A nanobody against a tetratricopeptide repeat protein

The starting design was a nanobody that lay across the helices of a tetratricopeptide repeat protein from Actinomycetes. All structures and binding outcomes described here were computed, not measured.

Target sequence: MRKRALDLLKGTADRRVKAATWDAYGYAHHQLGQHQQATDCYRQTLELYRHLGERFGEAETLTRLGDSHHAADETAAARDTWQRALAILDDLGHPDAVQVRTTLNTLT

Starting nanobody, numbered sequentially rather than by an antibody scheme: QVQLQESGGGLVQAGGSLRLSCAASERTFIIIAMGWFRQAPGREREFLAQIIWHINYIYYAESVKDRTTISRDNAKNTVYLEMNNLNADDTGIYFCAATVLEKGGDPGEFAYWGQGTQVTVSS

The binder's CDR1 and CDR3 loops converged on the target helix bearing Tyr25, Ala28 and Leu32, while CDR2 covered target Val17, Ala20 and Tyr27. The framework and the end of CDR3 met the target's N-terminal segment. This design served as the current lead until another bettered it.

The first design changed isoleucine 30 to valine in CDR1 and tryptophan 53 to isoleucine in CDR2, and predicted affinity was retained. Binder Ile30 had rested against target Ala28 and Leu32, whereas the shorter valine only grazed Ala28. Neither residue at position 53 made lasting contact. A new salt bridge from binder Glu102 to target Arg2 may have offset the loss. Neither substitution was kept.

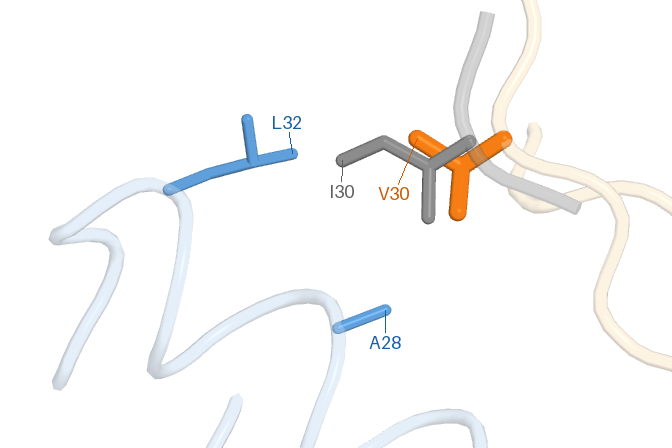
Isoleucine 30 to valine beside target Ala28 and Leu32, with the old side chain gray, the new one orange and target residues blue. Throughout, dashed lines are the polar contacts of just the one model drawn; the description keeps to bonds found in a majority of the models.

With histidine 54 to leucine in CDR2 and phenylalanine 110 to glutamine in CDR3, the binder was predicted to hold the target less firmly. Leucine kept the contact with target Tyr27 and added Ala28, but binder position 110 lost its backbone hydrogen bond to target Lys3, and the nanobody shifted. Neither substitution could be blamed alone.

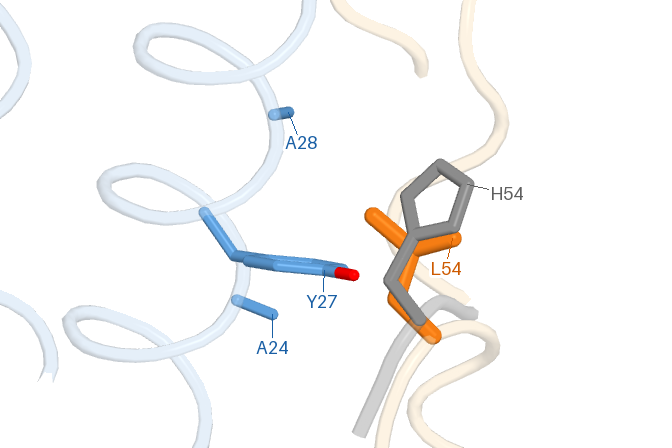
Histidine 54 to leucine, with target Ala24, Tyr27 and Ala28.

Predicted affinity after changing histidine 54 to tryptophan stood below that of the current lead. The larger ring reached beyond target Tyr27 to Ala28 and Gln31, but the binder moved, losing contacts with target Ala5, Leu9 and Val17. Accommodating the bulk apparently cost packing elsewhere.

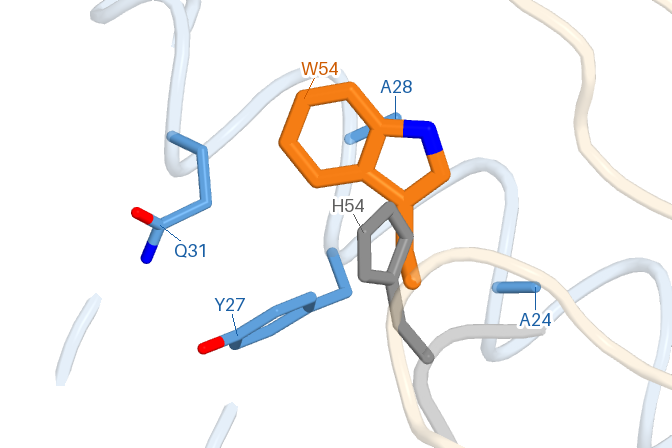
Histidine 54 to tryptophan, with target Tyr27, Ala28 and Gln31.

The design changing glutamate 109 to threonine in CDR3 performed on a par with the current lead in the predictions and was not adopted. Threonine gave up a salt bridge to target Arg2 and lay against Arg4. Binder Glu102 and Asp106 paired with these arginines, suggesting that neighbouring acids could stand in for the lost charge.

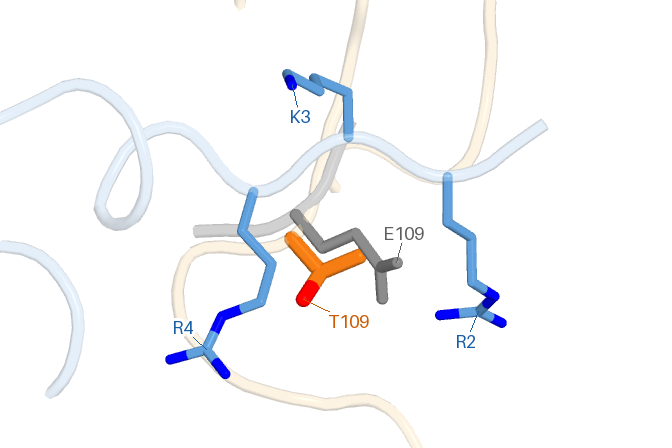
Glutamate 109 to threonine, with target Arg2, Lys3 and Arg4.

Changing isoleucine 32 to tyrosine in CDR1 diminished predicted affinity. Isoleucine had fitted against target Ala24 and Tyr25, whereas tyrosine only brushed Tyr25, and the nanobody bound in a different orientation. The site probably lacked room for a long, rigid ring.

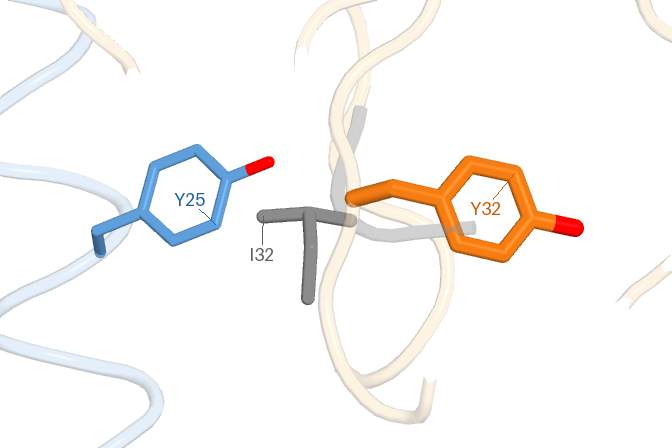
Isoleucine 32 to tyrosine near target Tyr25, with the old binder laid onto the new pose.

With isoleucine 30 to methionine, the modelled binder held the target just as firmly. The flexible, nonpolar methionine covered target Ala28 and Leu32 as isoleucine had, and the current lead stayed unchanged.

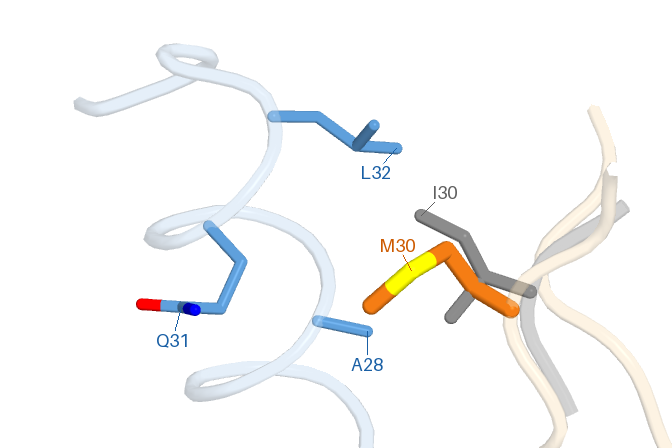
Isoleucine 30 to methionine, with target Ala28, Gln31 and Leu32.

Computed affinity after changing proline 107 to methionine in CDR3 stood above that of the current lead. Proline had touched target Trp22 and Tyr25; methionine kept both and reached Thr21. Its longer chain and polarizable sulfur plausibly suited this aromatic patch, outweighing a lost contact between binder Ile55 and target Ala20. This design became the current lead.

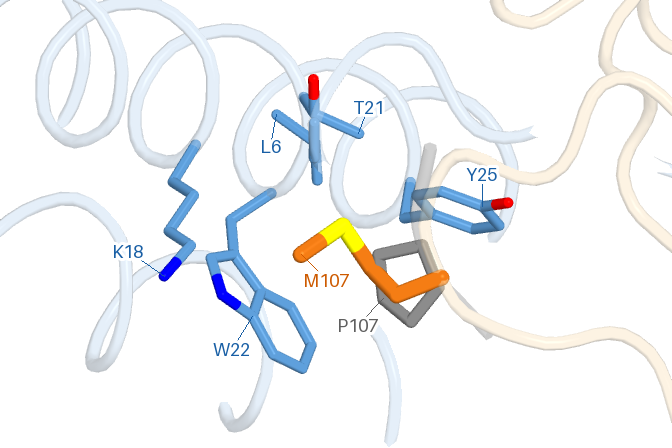
Proline 107 to methionine, with target Thr21, Trp22 and Tyr25.

The design changing tyrosine 59 to aspartate in CDR2 was predicted to perform about as well as the current lead. The small acid kept target Val17 but lost Leu9, and the binder shifted, shedding other contacts while its Leu101 gained target Leu32. The contacts did not explain why this cost so little. Tyrosine was retained.

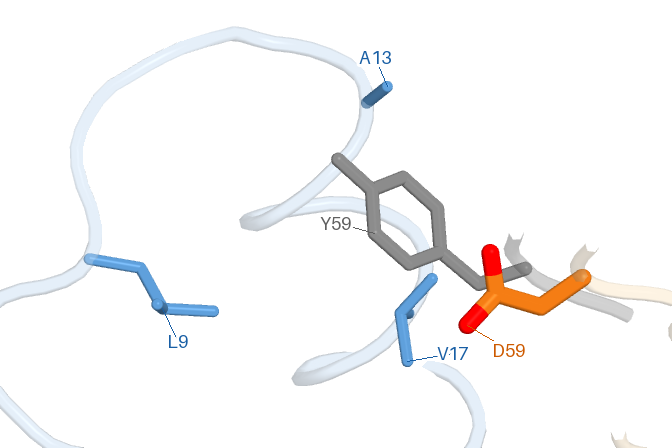
Tyrosine 59 to aspartate, with target Leu9, Ala13 and Val17.

Together, isoleucine 32 to valine and glycine 108 to serine in CDR3 lowered predicted affinity. Valine still met target Ala24 and Tyr25, but serine lost glycine's backbone hydrogen bond to Tyr25. In the shifted complex, binder Met107 also left target Thr21 and Trp22. The loop may have needed glycine's conformational freedom, although neither substitution was tested alone.

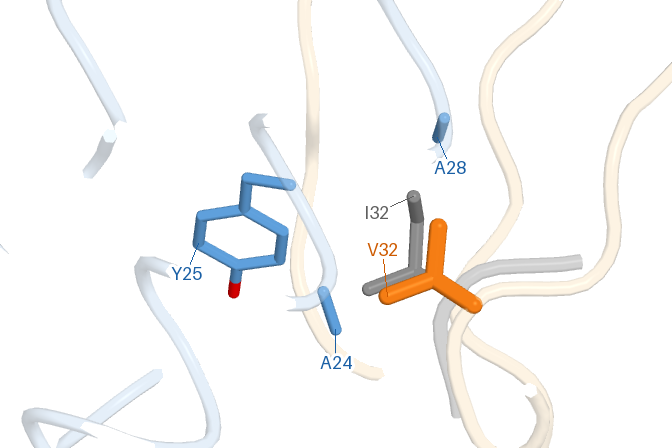
Isoleucine 32 to valine, with target Ala24, Tyr25 and Ala28.

With methionine 107 to leucine, the binder was expected to grip less firmly. Leucine kept target Tyr25 but exchanged Thr21 and Trp22 for His29, and the hydrogen bond from binder Gly108 disappeared. Since both side chains are nonpolar, methionine's advantage probably lay in its unbranched reach.

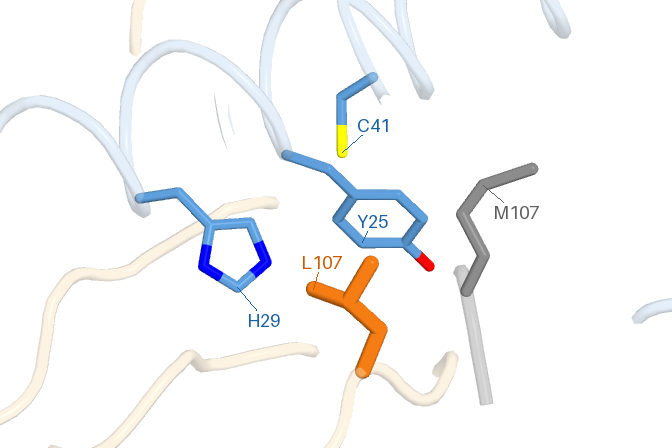
Methionine 107 to leucine near target Tyr25, His29 and Cys41, with the old binder laid onto the new pose.

After two CDR3 substitutions, leucine 101 to tyrosine and glutamate 109 to tyrosine, predicted affinity fell below that of the current lead. Binder Tyr101 kept target Tyr25, Ala28 and His29, adding Leu32 and a hydrogen bond to Gln34. Binder Tyr109 lay along target Arg2 to Arg4 without the former salt bridge, though binder Asp106 now paired with Arg2. Removing a charge or partly burying a hydroxyl may have outweighed the added contacts.

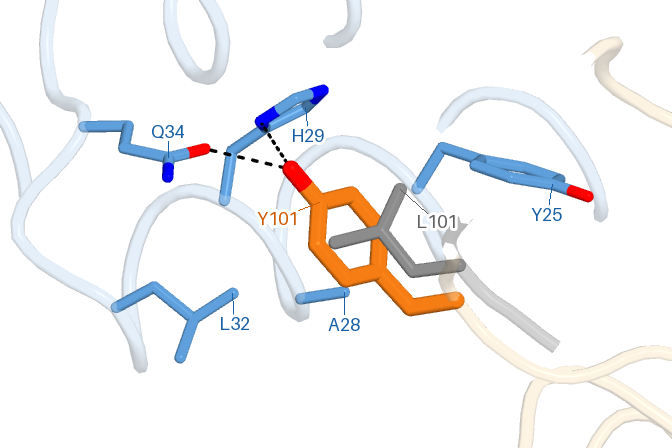
Leucine 101 to tyrosine, with target Tyr25, His29, Leu32 and Gln34.

The design combining histidine 54 to methionine with glutamate 109 to tyrosine performed far worse in the predictions. In the current lead, binder His54 hydrogen-bonded to target Asp23 and nestled against Ala24 and Tyr27. Methionine met Tyr27 and Ala28 but could not replace that bond. Binder Tyr109 moved from target Arg2 to the surface around Leu9 and Val17, bonding to Asp14, and the displaced binder's Ile30 lost its contacts. Losing both polar anchors plausibly unseated the nanobody.

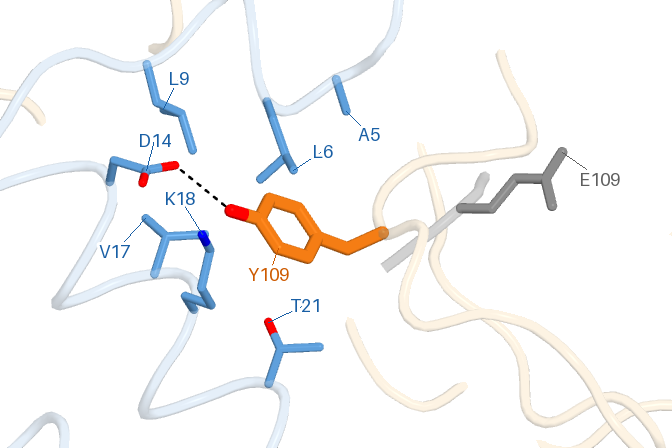
Glutamate 109 to tyrosine, with target Leu9, Asp14, Val17 and Lys18.

Changing asparagine 56 to glycine in CDR2 along with leucine 101 to phenylalanine improved predicted affinity, and both were carried forward. Phenylalanine extended leucine's coverage of target Tyr25, Ala28 and His29 to Leu32, as tyrosine had, but with no hydroxyl to accommodate. Binder Gly108 also gained a backbone hydrogen bond with target Ala5. Position 56 made no persistent contact before or after, yet glycine might have eased the loop's turn, so the gain belonged to the pair.

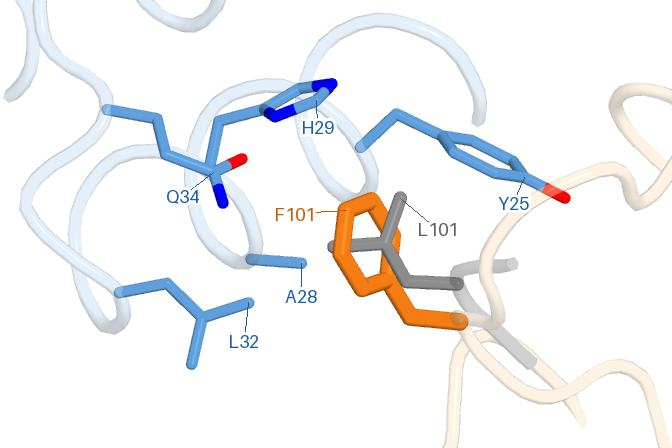
Leucine 101 to phenylalanine, with target Tyr25, Ala28, His29 and Leu32.

With tyrosine 59 to phenylalanine, the binder was predicted to hold the target more firmly, and this design became the current lead. The ring left target Leu9 and settled against Arg16, Val17 and Ala20, perhaps fitting their aliphatic surfaces better without its hydroxyl. Binder Tyr57 vacated that same patch and formed a hydrogen bond to target Glu60.

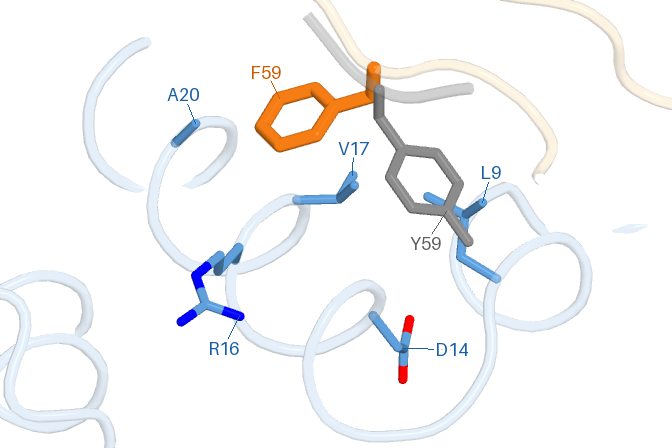
Tyrosine 59 to phenylalanine, with target Leu9, Arg16, Val17 and Ala20.

Changing phenylalanine 110 to histidine reduced computed affinity. Phenylalanine had only skimmed target Ala5, and histidine did no more at Arg2. Yet the binder shifted, parting its Phe101 from target Tyr25 and its Met107 from target Thr21 and Trp22. Binder Phe110 probably supported the shape of CDR3, which would also fit the earlier result with glutamine.

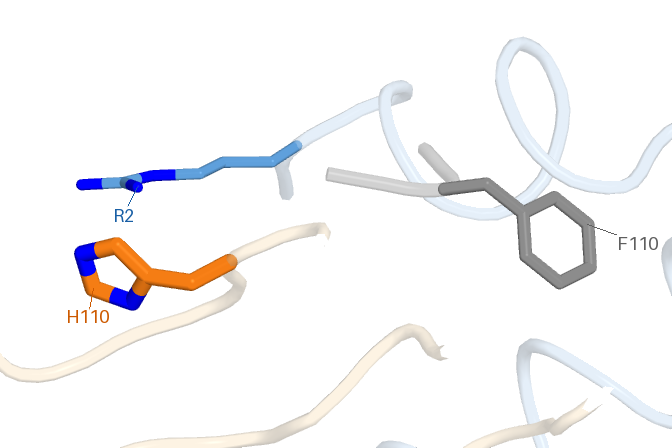
Phenylalanine 110 to histidine near target Arg2, with the old binder laid onto the new pose.

The design pairing tyrosine 57 to valine in CDR2 with glycine 108 to glutamate was predicted to perform worse than the current lead. Valine lost the hydrogen bond to target Glu60, and glutamate lost the backbone bond to target Tyr25. Binder Phe101 and Met107 also shed contacts. As with serine, a side chain at position 108 may have distorted the loop, though its effect was again not isolated.

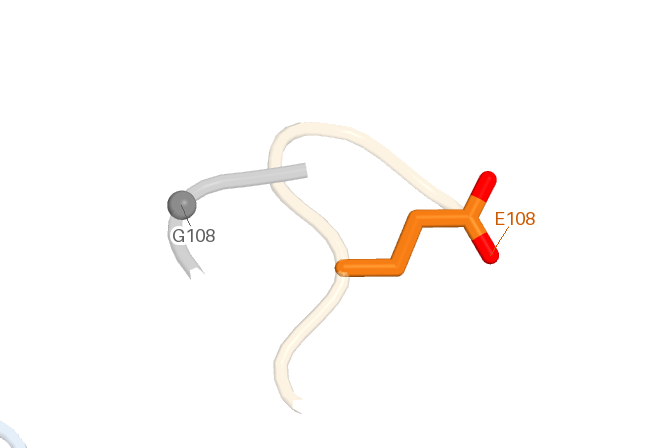
Glycine 108 to glutamate, with the old binder laid onto the new pose and no target residue near enough to draw.

Predicted affinity after changing histidine 54 to valine and phenylalanine 101 to glutamate stood far below that of the current lead. The complex could not be modelled reliably, so the new contacts were unknown. Valine presumably forfeited the bond to target Asp23, while glutamate would bring a charge to the largely nonpolar patch around target Ala28 and Leu32.

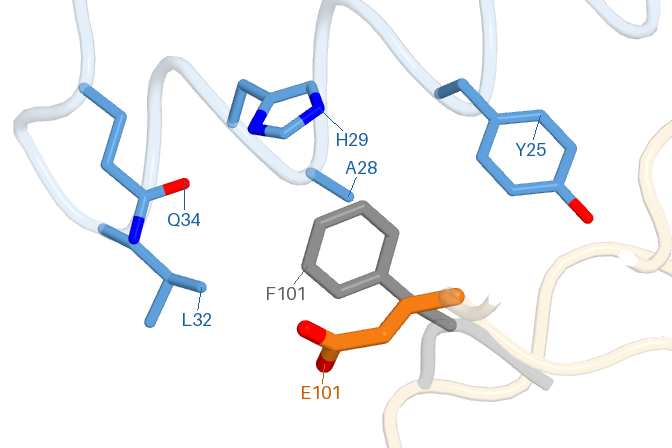
Phenylalanine 101 to glutamate near target Tyr25, Ala28, His29 and Leu32, with the variant laid onto the earlier design's pose.

The best design overall carried proline 107 to methionine, asparagine 56 to glycine, leucine 101 to phenylalanine and tyrosine 59 to phenylalanine. Its interface was modelled with confidence, and its predicted binding was far better than the starting design's.

Final sequence: QVQLQESGGGLVQAGGSLRLSCAASERTFIIIAMGWFRQAPGREREFLAQIIWHIGYIFYAESVKDRTTISRDNAKNTVYLEMNNLNADDTGIYFCAATVFEKGGDMGEFAYWGQGTQVTVSS

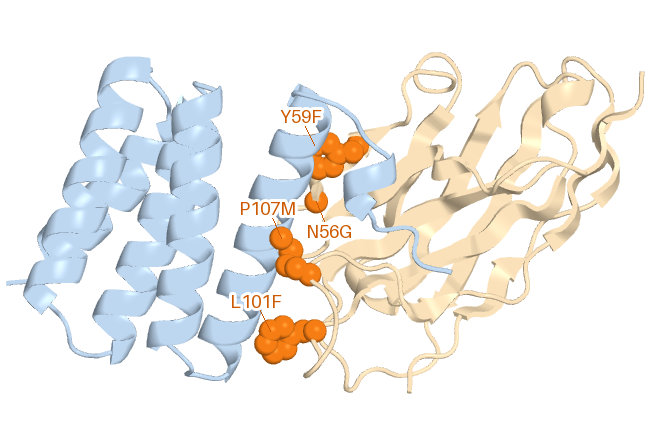
The final complex, with the target pale blue, the binder pale orange and side chains that differ from the start as orange spheres.

Against this target, the predictions favored well-fitted nonpolar side chains along the helix from Arg16 to Leu32. On the binder, that meant phenylalanine at 59 and 101, methionine at 107, isoleucine at 32 and a nonpolar residue of less critical shape at 30. Binder His54, Tyr57 and Asp106 supplied polar links to target Asp23, Glu60 and Arg4 respectively, while binder Gly108 and Phe110 appeared to keep CDR3 seated. The predictions disfavored bulkier rings at 32 and 54, leucine at 107 and polar replacements at 110. On the evidence of paired substitutions only, they also argued against a side chain at 108 or a negative charge at 101. Added contact tended to help when the existing hydrogen bonds and the binder's placement were preserved.